Designing a nanobody against a RelE/ParE family toxin

A surface that mixes oily side chains with long, charged ones poses an awkward problem: a binder must cover the hydrocarbon without burying charges that have no partner. The largely helical site on this target, a type II toxin-antitoxin system RelE/ParE family toxin, was such a surface. Every structure and every effect described here was computed rather than measured.

The target sequence was: MTCGIIFSDRALKQLKKTGKNVQKRIISTLERIKIRPHAHVTKLVGDPGYRLQVGDYRVILDIDEGDLVILVIKTGHRKKIYK

The starting nanobody was: QVKLEESGGGLVQAGGSLRLSCAASGSTSRIFALGWFRQAPGKEREFVADINLMLGITYYADSVKGRFTIYRDNYKNTVYLQMNSLKPEDTAVYYCNAELYDSDDQYWGQGTQVTVSS

Modelled complex:
């Protein structure tokens, strides 16, 4: 059984609007973590699913039967908490 | 290492079609995208099209949109460029290009000549 990475239509549209360097970073991060994803993602509070921070981007995903299902990719600011 | 082998170039009349192929071998797991650039005599090499191997996201130069289609073979590290409605200004050497995930290193094929006669 191979661990896969599946992108929703929404996530693909969002990713296409980013630059190729952002795309590379997000994909390579997902490839690195897919073997043990729970060691690298944060559970969402109050919602099913997980969050992975990649630079300035948040990746919202599910883990389904060992597959990473990428739902939303958006700018995630490490904002007010970090100075 | 990544090696790229192009094929499918040739001579065709305006309005005709050609399909270019680029087969990648070697360390292919490092490849982010495969695509095509072209260089006409006396001009700089220009982007034509590429496709992300994992995502399937495609990009096209404005000059080829609607006429060229890039697609991949899911179980071979091969991409194809279907070129339809060819024009004399499409005449160039077409180079396959591999862009990697983990560096700015890029790999190039040797090129395949496409000549479109009027």
């Amino acid at each position: 059984m191979t661990c896969g990475i599946i992108f929703s239509d929404r996530a693909l549209k969002q990713l296409k609007k980013t630059g190729k360097n952002v795309q590379k970073r997000i994909i390579s991060t997902l490839e690195r973590i897919k073997i043990r994803p729970h060691a690298h993602v944060t559970k969402l509070v109050g919602d099913p699913g997980y969050r992975l921070q990649v630079g300035d981007y948040r990746v919202i995903l599910d883990i389904d039967e060992g597959d990473l299902v990428i739902l939303v990719i958006k700018t995630g600011h490490r904002k007010k908490i970090y100075k | 290492q990544v090696k790229l082998e192009e094929s499918g170039g040739g001579l065709v009349q305006a309005g005709g079609s050609l399909r270019l192929s680029c087969a990648a071998s070697g360390s292919t797991s490092r490849i982010f995208a495969l695509g095509w650039f072209r260089q006409a005599p006396g001009k700089e090499r220009e982007f034509v099209a590429d496709i992300n191997l994992m995502l399937g996201i495609t990009y096209y130069a404005d000059s080829v949109k609607g006429r060229f289609t890039i697609y991949r073979d899911n179980y071979k590290n091969t991409v194809y460029l279907q070129m339809n409605s060819l024009k004399p200004e499409d005449t160039a050497v077409y180079y396959c290009n591999a862009e990697l995930y983990d560096s700015d290193d890029q790999y190039w094929g040797q090129g395949t000549q496409v000549t479109v006669s009027s």

The first mutant changed two nanobody residues, Asn52Val in CDR2 and Leu100Asp in CDR3. Their original contacts were unknown, since the starting design could not be placed reliably. Predicted binding was far stronger, and this became the working design. Val52 grazed target Lys20 and Gln23, while Asp100 made a backbone hydrogen bond with target Lys24. An acid near these lysines may have helped, but neither change was tested alone.

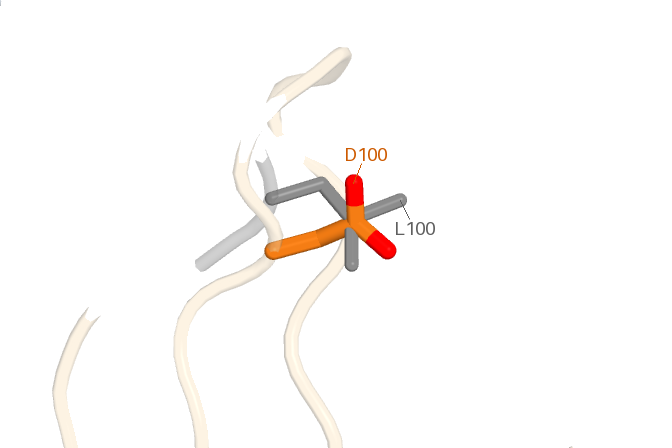
Leu100Asp is shown with the old side chain gray and the new one orange; target residues, in close-ups that include them, are blue. The close-ups each come from a single predicted structure, whose polar contacts are dashed; the text counts only contacts that most of the models share.

Phe32Gln, Val52Ala and Leu55Phe came next. Besides the light contacts of Val52, Phe32 had lain against target Lys20, Gln23, Lys24 and Ile27, and Leu55 among target Phe7, Leu12, Leu15, Gln23 and Ile27. The mutant came out far behind in the prediction, with no dependable placement. Losing one aromatic ring and crowding another into a leucine's space could each have contributed.

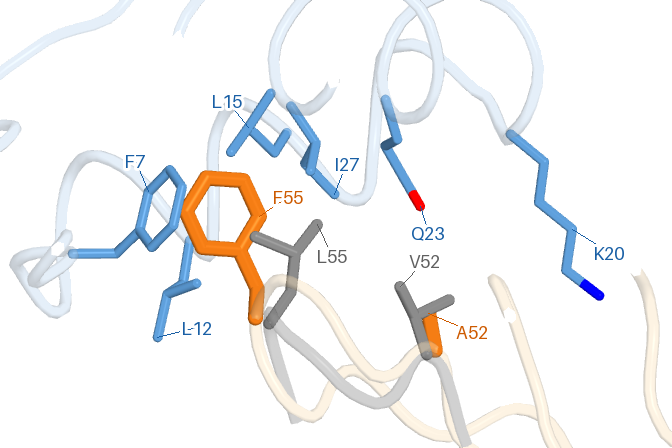
Leu55Phe and Val52Ala are overlaid on the earlier pose, with target Phe7, Leu12, Leu15, Lys20, Gln23 and Ile27.

Tyr59His was paired with Asp102Phe. Tyr59 had touched target Lys16 and Lys20 and hydrogen-bonded to Gln23, whereas Asp102 had no consistent partner. The pair was predicted to impair binding and was dropped. Phe102 reached target Ser28 and Glu31, but His59 made no lasting contact, a loss that perhaps outweighed the gain in this background.

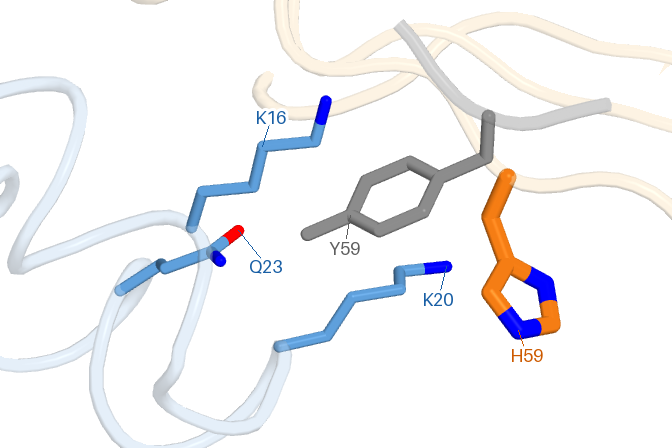
Tyr59His is shown beside target Lys16, Lys20 and Gln23.

Phe32Asp, Met54Lys and Tyr101Trp altered three residues that met target Ile27; Met54 had also touched target Phe7, and Tyr101 target Lys24. Predicted binding was far weaker, and no reliable complex emerged. Putting charges against nonpolar surface was a likely cause, although the bulkier tryptophan could not be excluded.

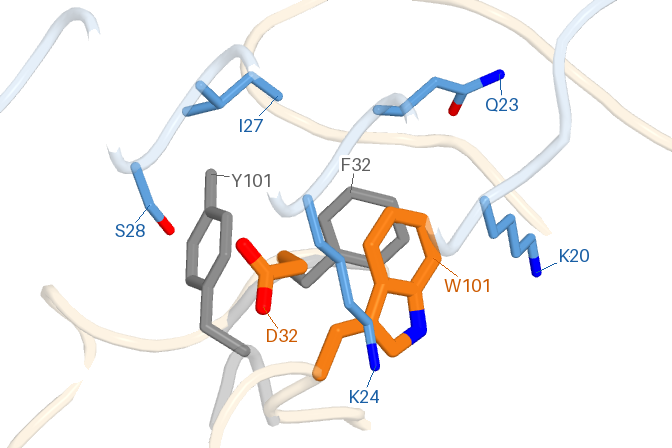
Tyr101Trp and Phe32Asp are overlaid on the earlier pose, with target Lys20, Gln23, Lys24, Ile27 and Ser28.

Another mutant combined Ala33Ser, Tyr59His and Tyr101Leu. Ala33 had no regular partner, Tyr59 had met target Lys16, Lys20 and Gln23, and Tyr101 target Lys24 and Ile27. The modelled interface improved, and all three changes were kept. Leu101 lay along target Ile27, Ser28 and Glu31, while His59 rested on target Lys20 and Ser33 brushed it. Nanobody Asp102 gained a hydrogen bond to target Ser28, and Ser103 a backbone hydrogen bond to target Lys24. The smaller leucine may have let CDR3 settle against the helix, though its share was not isolated.

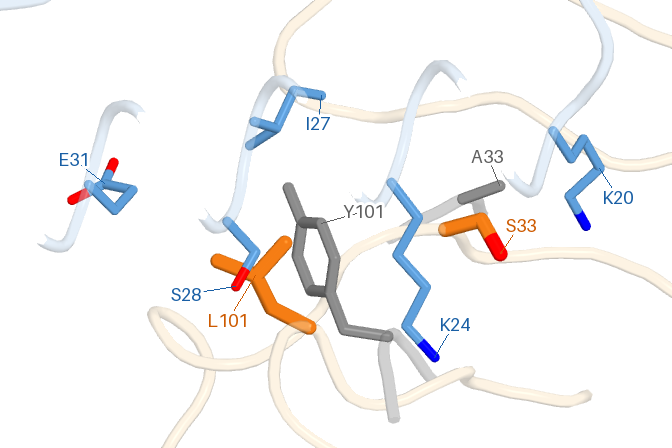
Tyr101Leu and Ala33Ser are shown with target Lys20, Lys24, Ile27, Ser28 and Glu31.

Ser103Thr altered the residue making that new bond to target Lys24. It was predicted to be neutral and was not kept. The bond survived, as might be expected of a backbone interaction.

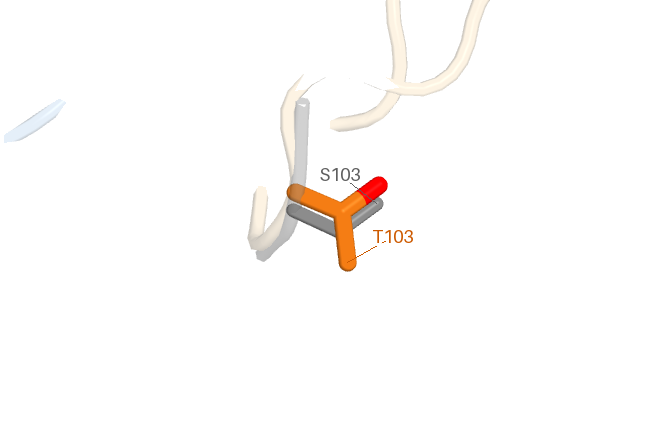
Ser103Thr is shown in close-up.

Gln106Asn shortened a side chain with no persistent target contact. Predicted binding was essentially unchanged, and glutamine stayed. Asparagine found no partner either.

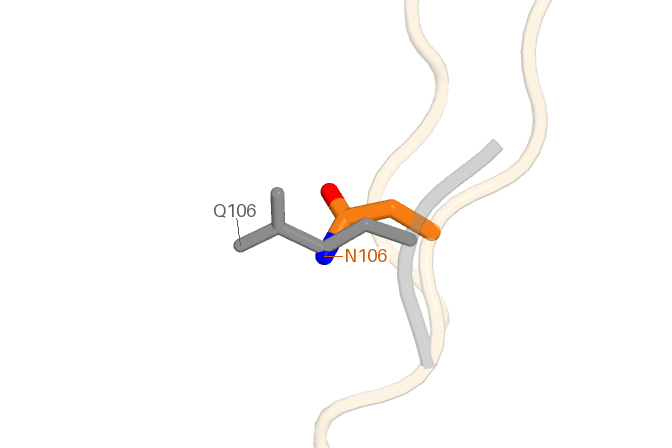
Gln106Asn is shown in close-up.

Ile57Pro replaced a CDR2 residue that had leaned on target Leu15 and Lys16. The modelled interface deteriorated sharply. Proline kept the Lys16 contact but lost Leu15. The cost probably reflected that missing hydrophobic packing, the constraint of proline's ring on the backbone, or both.

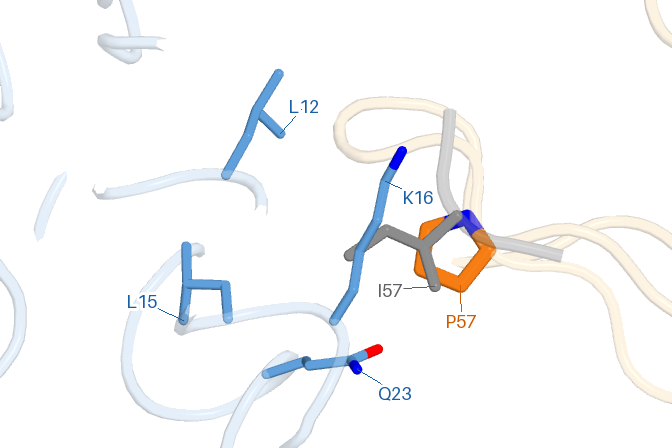
Ile57Pro is shown with target Leu12, Leu15, Lys16 and Gln23.

Leu53Ile reshaped a CDR2 side chain that had not engaged the target. It came out level in the prediction and was set aside. Isoleucine likewise stayed out of the interface, despite having neighbours in the thick of it.

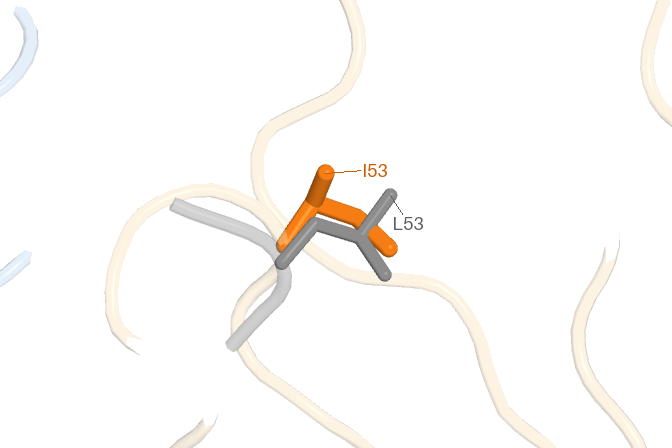
Leu53Ile is shown in close-up.

Leu55Ile was then combined with two reversions, His59Tyr and Leu101Tyr. Leu55 had occupied the hydrophobic patch beside target Gln23, His59 had touched target Lys20, and Leu101 target Ile27, Ser28 and Glu31. The combination was predicted to be strongly deleterious. Ile55 lost Gln23, Tyr101 reached only Ile27, and nanobody Phe32 lost its own contact with Ile27, although Tyr59 regained its hydrogen bond to Gln23. Poorer fit at positions 55 and 101 was plausible, but the effects could not be separated.

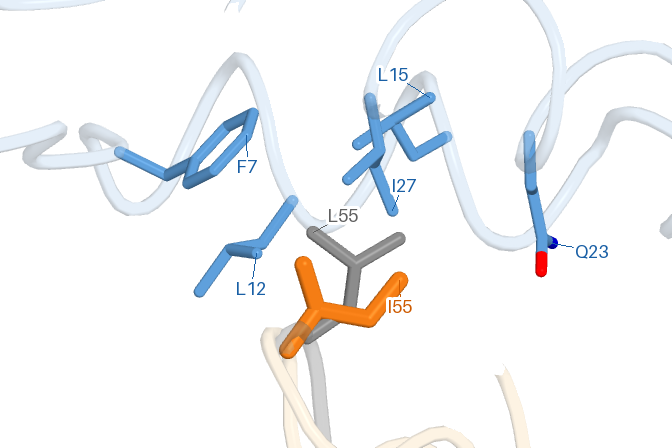
Leu55Ile is shown among target Phe7, Leu12, Leu15, Gln23 and Ile27.

Phe32Leu, Val52Tyr and Met54Arg followed. Phe32 had covered the target helix from Lys20 to Ile27, Val52 had skimmed target Gln23 and Ile27, and Met54 had spanned target Phe7 and Ile27. Predicted binding fell steeply, and the nanobody had no trustworthy position. Tyrosine may have been too large, arginine too polar or leucine too small.

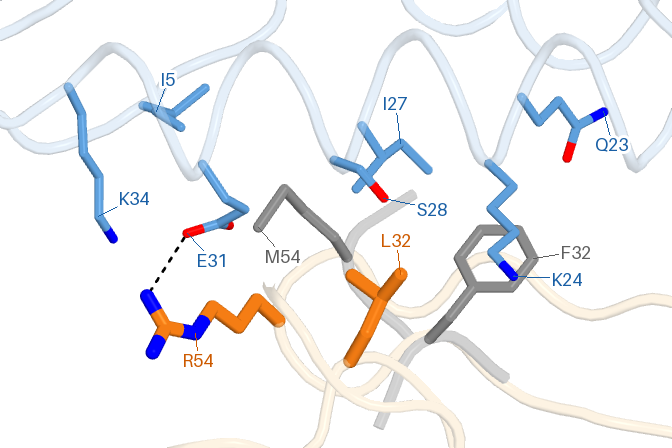
Phe32Leu and Met54Arg are shown with target residues including Ile5, Gln23, Lys24, Ile27 and Glu31.

Asp50Tyr replaced an acid that had formed a salt bridge with target Lys20. The prediction hardly moved, and aspartate was retained. Tyr50 only grazed that lysine; nanobody His59 lost contact with it, and Leu101 lost target Glu31. Meanwhile nanobody Glu99 gained packing against Lys20, and Leu101 against target Lys24, which may have offset the losses.

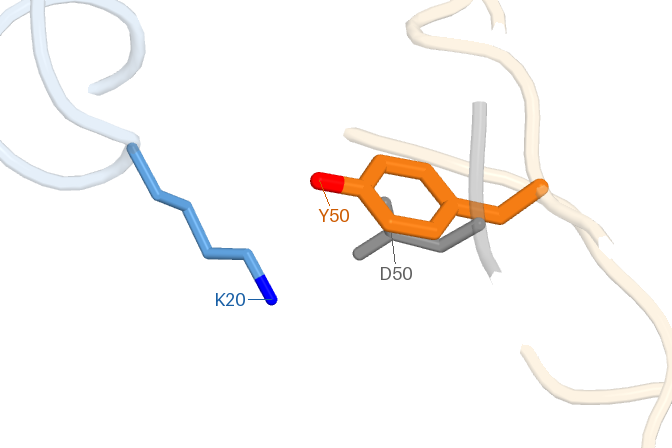
Asp50Tyr is shown beside target Lys20.

Asp102Phe was tried alone, at a residue that by now hydrogen-bonded to target Ser28. It came out ahead in the prediction and joined the working design. The ring spread across target Ser28, Glu31 and Arg32. Long charged side chains have hydrocarbon stems, and covering them was probably worth more than one hydrogen bond. The same change had earlier fallen behind alongside Tyr59His, before Ser33 and Leu101 were present, so that result had been a poor guide to its individual value.

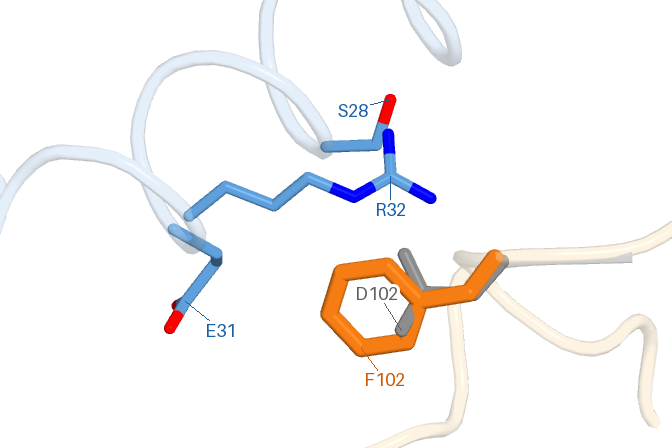
Asp102Phe is shown with target Ser28, Glu31 and Arg32.

Thr58Pro, Ser103Thr and Gln106Asn were made together. Of the old residues, only Ser103 had a steady contact, its backbone bond with target Lys24. The modelled interface was neither better nor worse, and none was adopted. That bond persisted, while Pro58 and Asn106 remained unengaged.

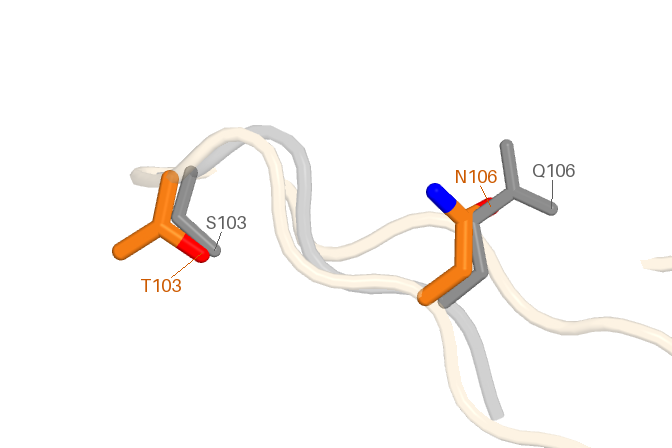
Ser103Thr and Gln106Asn are shown in close-up.

Phe32Thr replaced the CDR1 ring lying over target Lys20, Gln23, Lys24 and Ile27. Predicted binding was weaker, and phenylalanine stayed. Threonine reached only Lys24. Around target Lys20, nanobody Ser33 gained a hydrogen bond and Val52 gained packing, while His59 lost contact. This rearrangement apparently could not replace the ring's broad coverage.

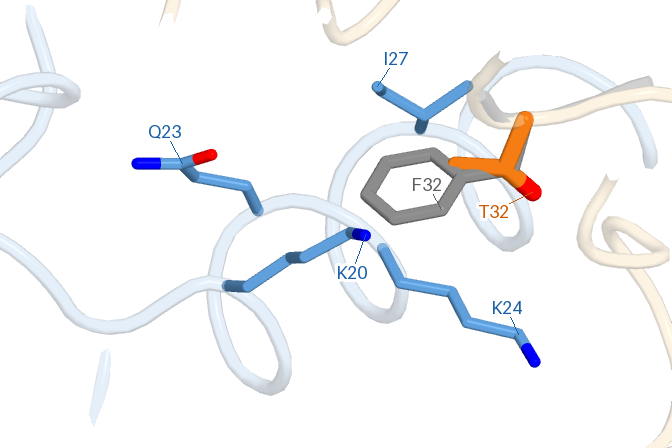
Phe32Thr is shown with target Lys20, Gln23, Lys24 and Ile27.

Leu34Met changed a CDR1 residue with no sustained target contact. It was neutral in the prediction and was not carried forward. Methionine also made none, which probably explained the indifference.

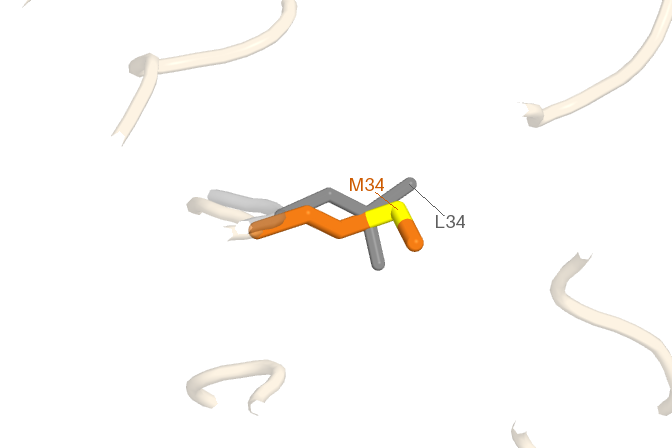
Leu34Met is shown in close-up.

Thr28Val, Asp104Ala and Gln106Asn altered three nanobody residues, of which only Asp104 had even brushed the target, at Lys24. Predicted binding stayed about the same, leaving the working design unchanged. Ala104 brushed the same lysine, suggesting that the acid had added little, and the other two made no regular contact.

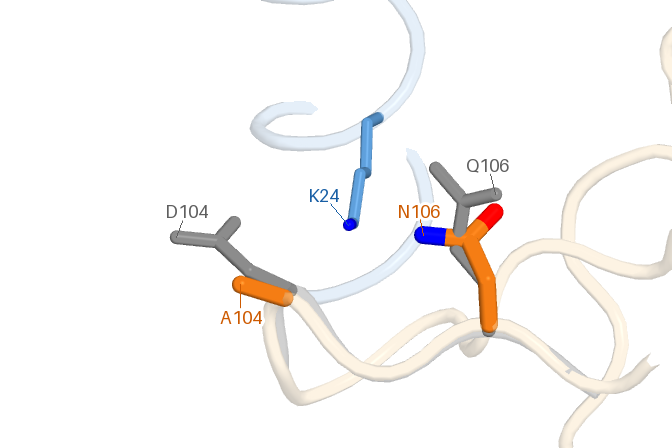
Asp104Ala and Gln106Asn are shown with target Lys24.

The best design overall carried Ala33Ser, Asn52Val, Tyr59His, Leu100Asp, Tyr101Leu and Asp102Phe. Its predicted binding was far stronger than the starting design's, although confidence in the modelled interface was only moderate.

Its sequence was: QVKLEESGGGLVQAGGSLRLSCAASGSTSRIFSLGWFRQAPGKEREFVADIVLMLGITHYADSVKGRFTIYRDNYKNTVYLQMNSLKPEDTAVYYCNAEDLFSDDQYWGQGTQVTVSS

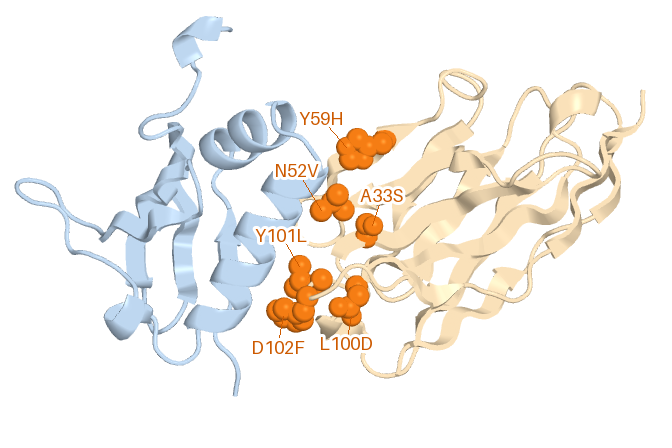
The whole final complex is shown with the target pale blue, the nanobody pale orange and side chains that differ from the start as orange spheres.

The predictions favored a closely fitted hydrophobic core. Nanobody Met54, Leu55 and Ile57 together covered target Ile5, Phe7, Leu12, Leu15 and Ile27, while an aromatic ring at nanobody position 32 spanned the target helix from Lys20 to Ile27. Leucine at 101 and phenylalanine at 102 extended the cover over target Ser28, Glu31 and Arg32.

Polar partners attended to the target's Lys20 and Lys24. Nanobody Glu99 formed salt bridges with both, Asp100 and Ser103 made backbone hydrogen bonds with Lys24, and His59 and Asp50 met Lys20, although the Asp50 salt bridge appeared replaceable. The clearest things to avoid were proline at nanobody position 57 and a small polar residue at 32. Combinations that put charge at 32 or 54, added bulk at 52 or reshaped Leu55 were also disfavored, and changes outside the contact surface brought no predicted gain.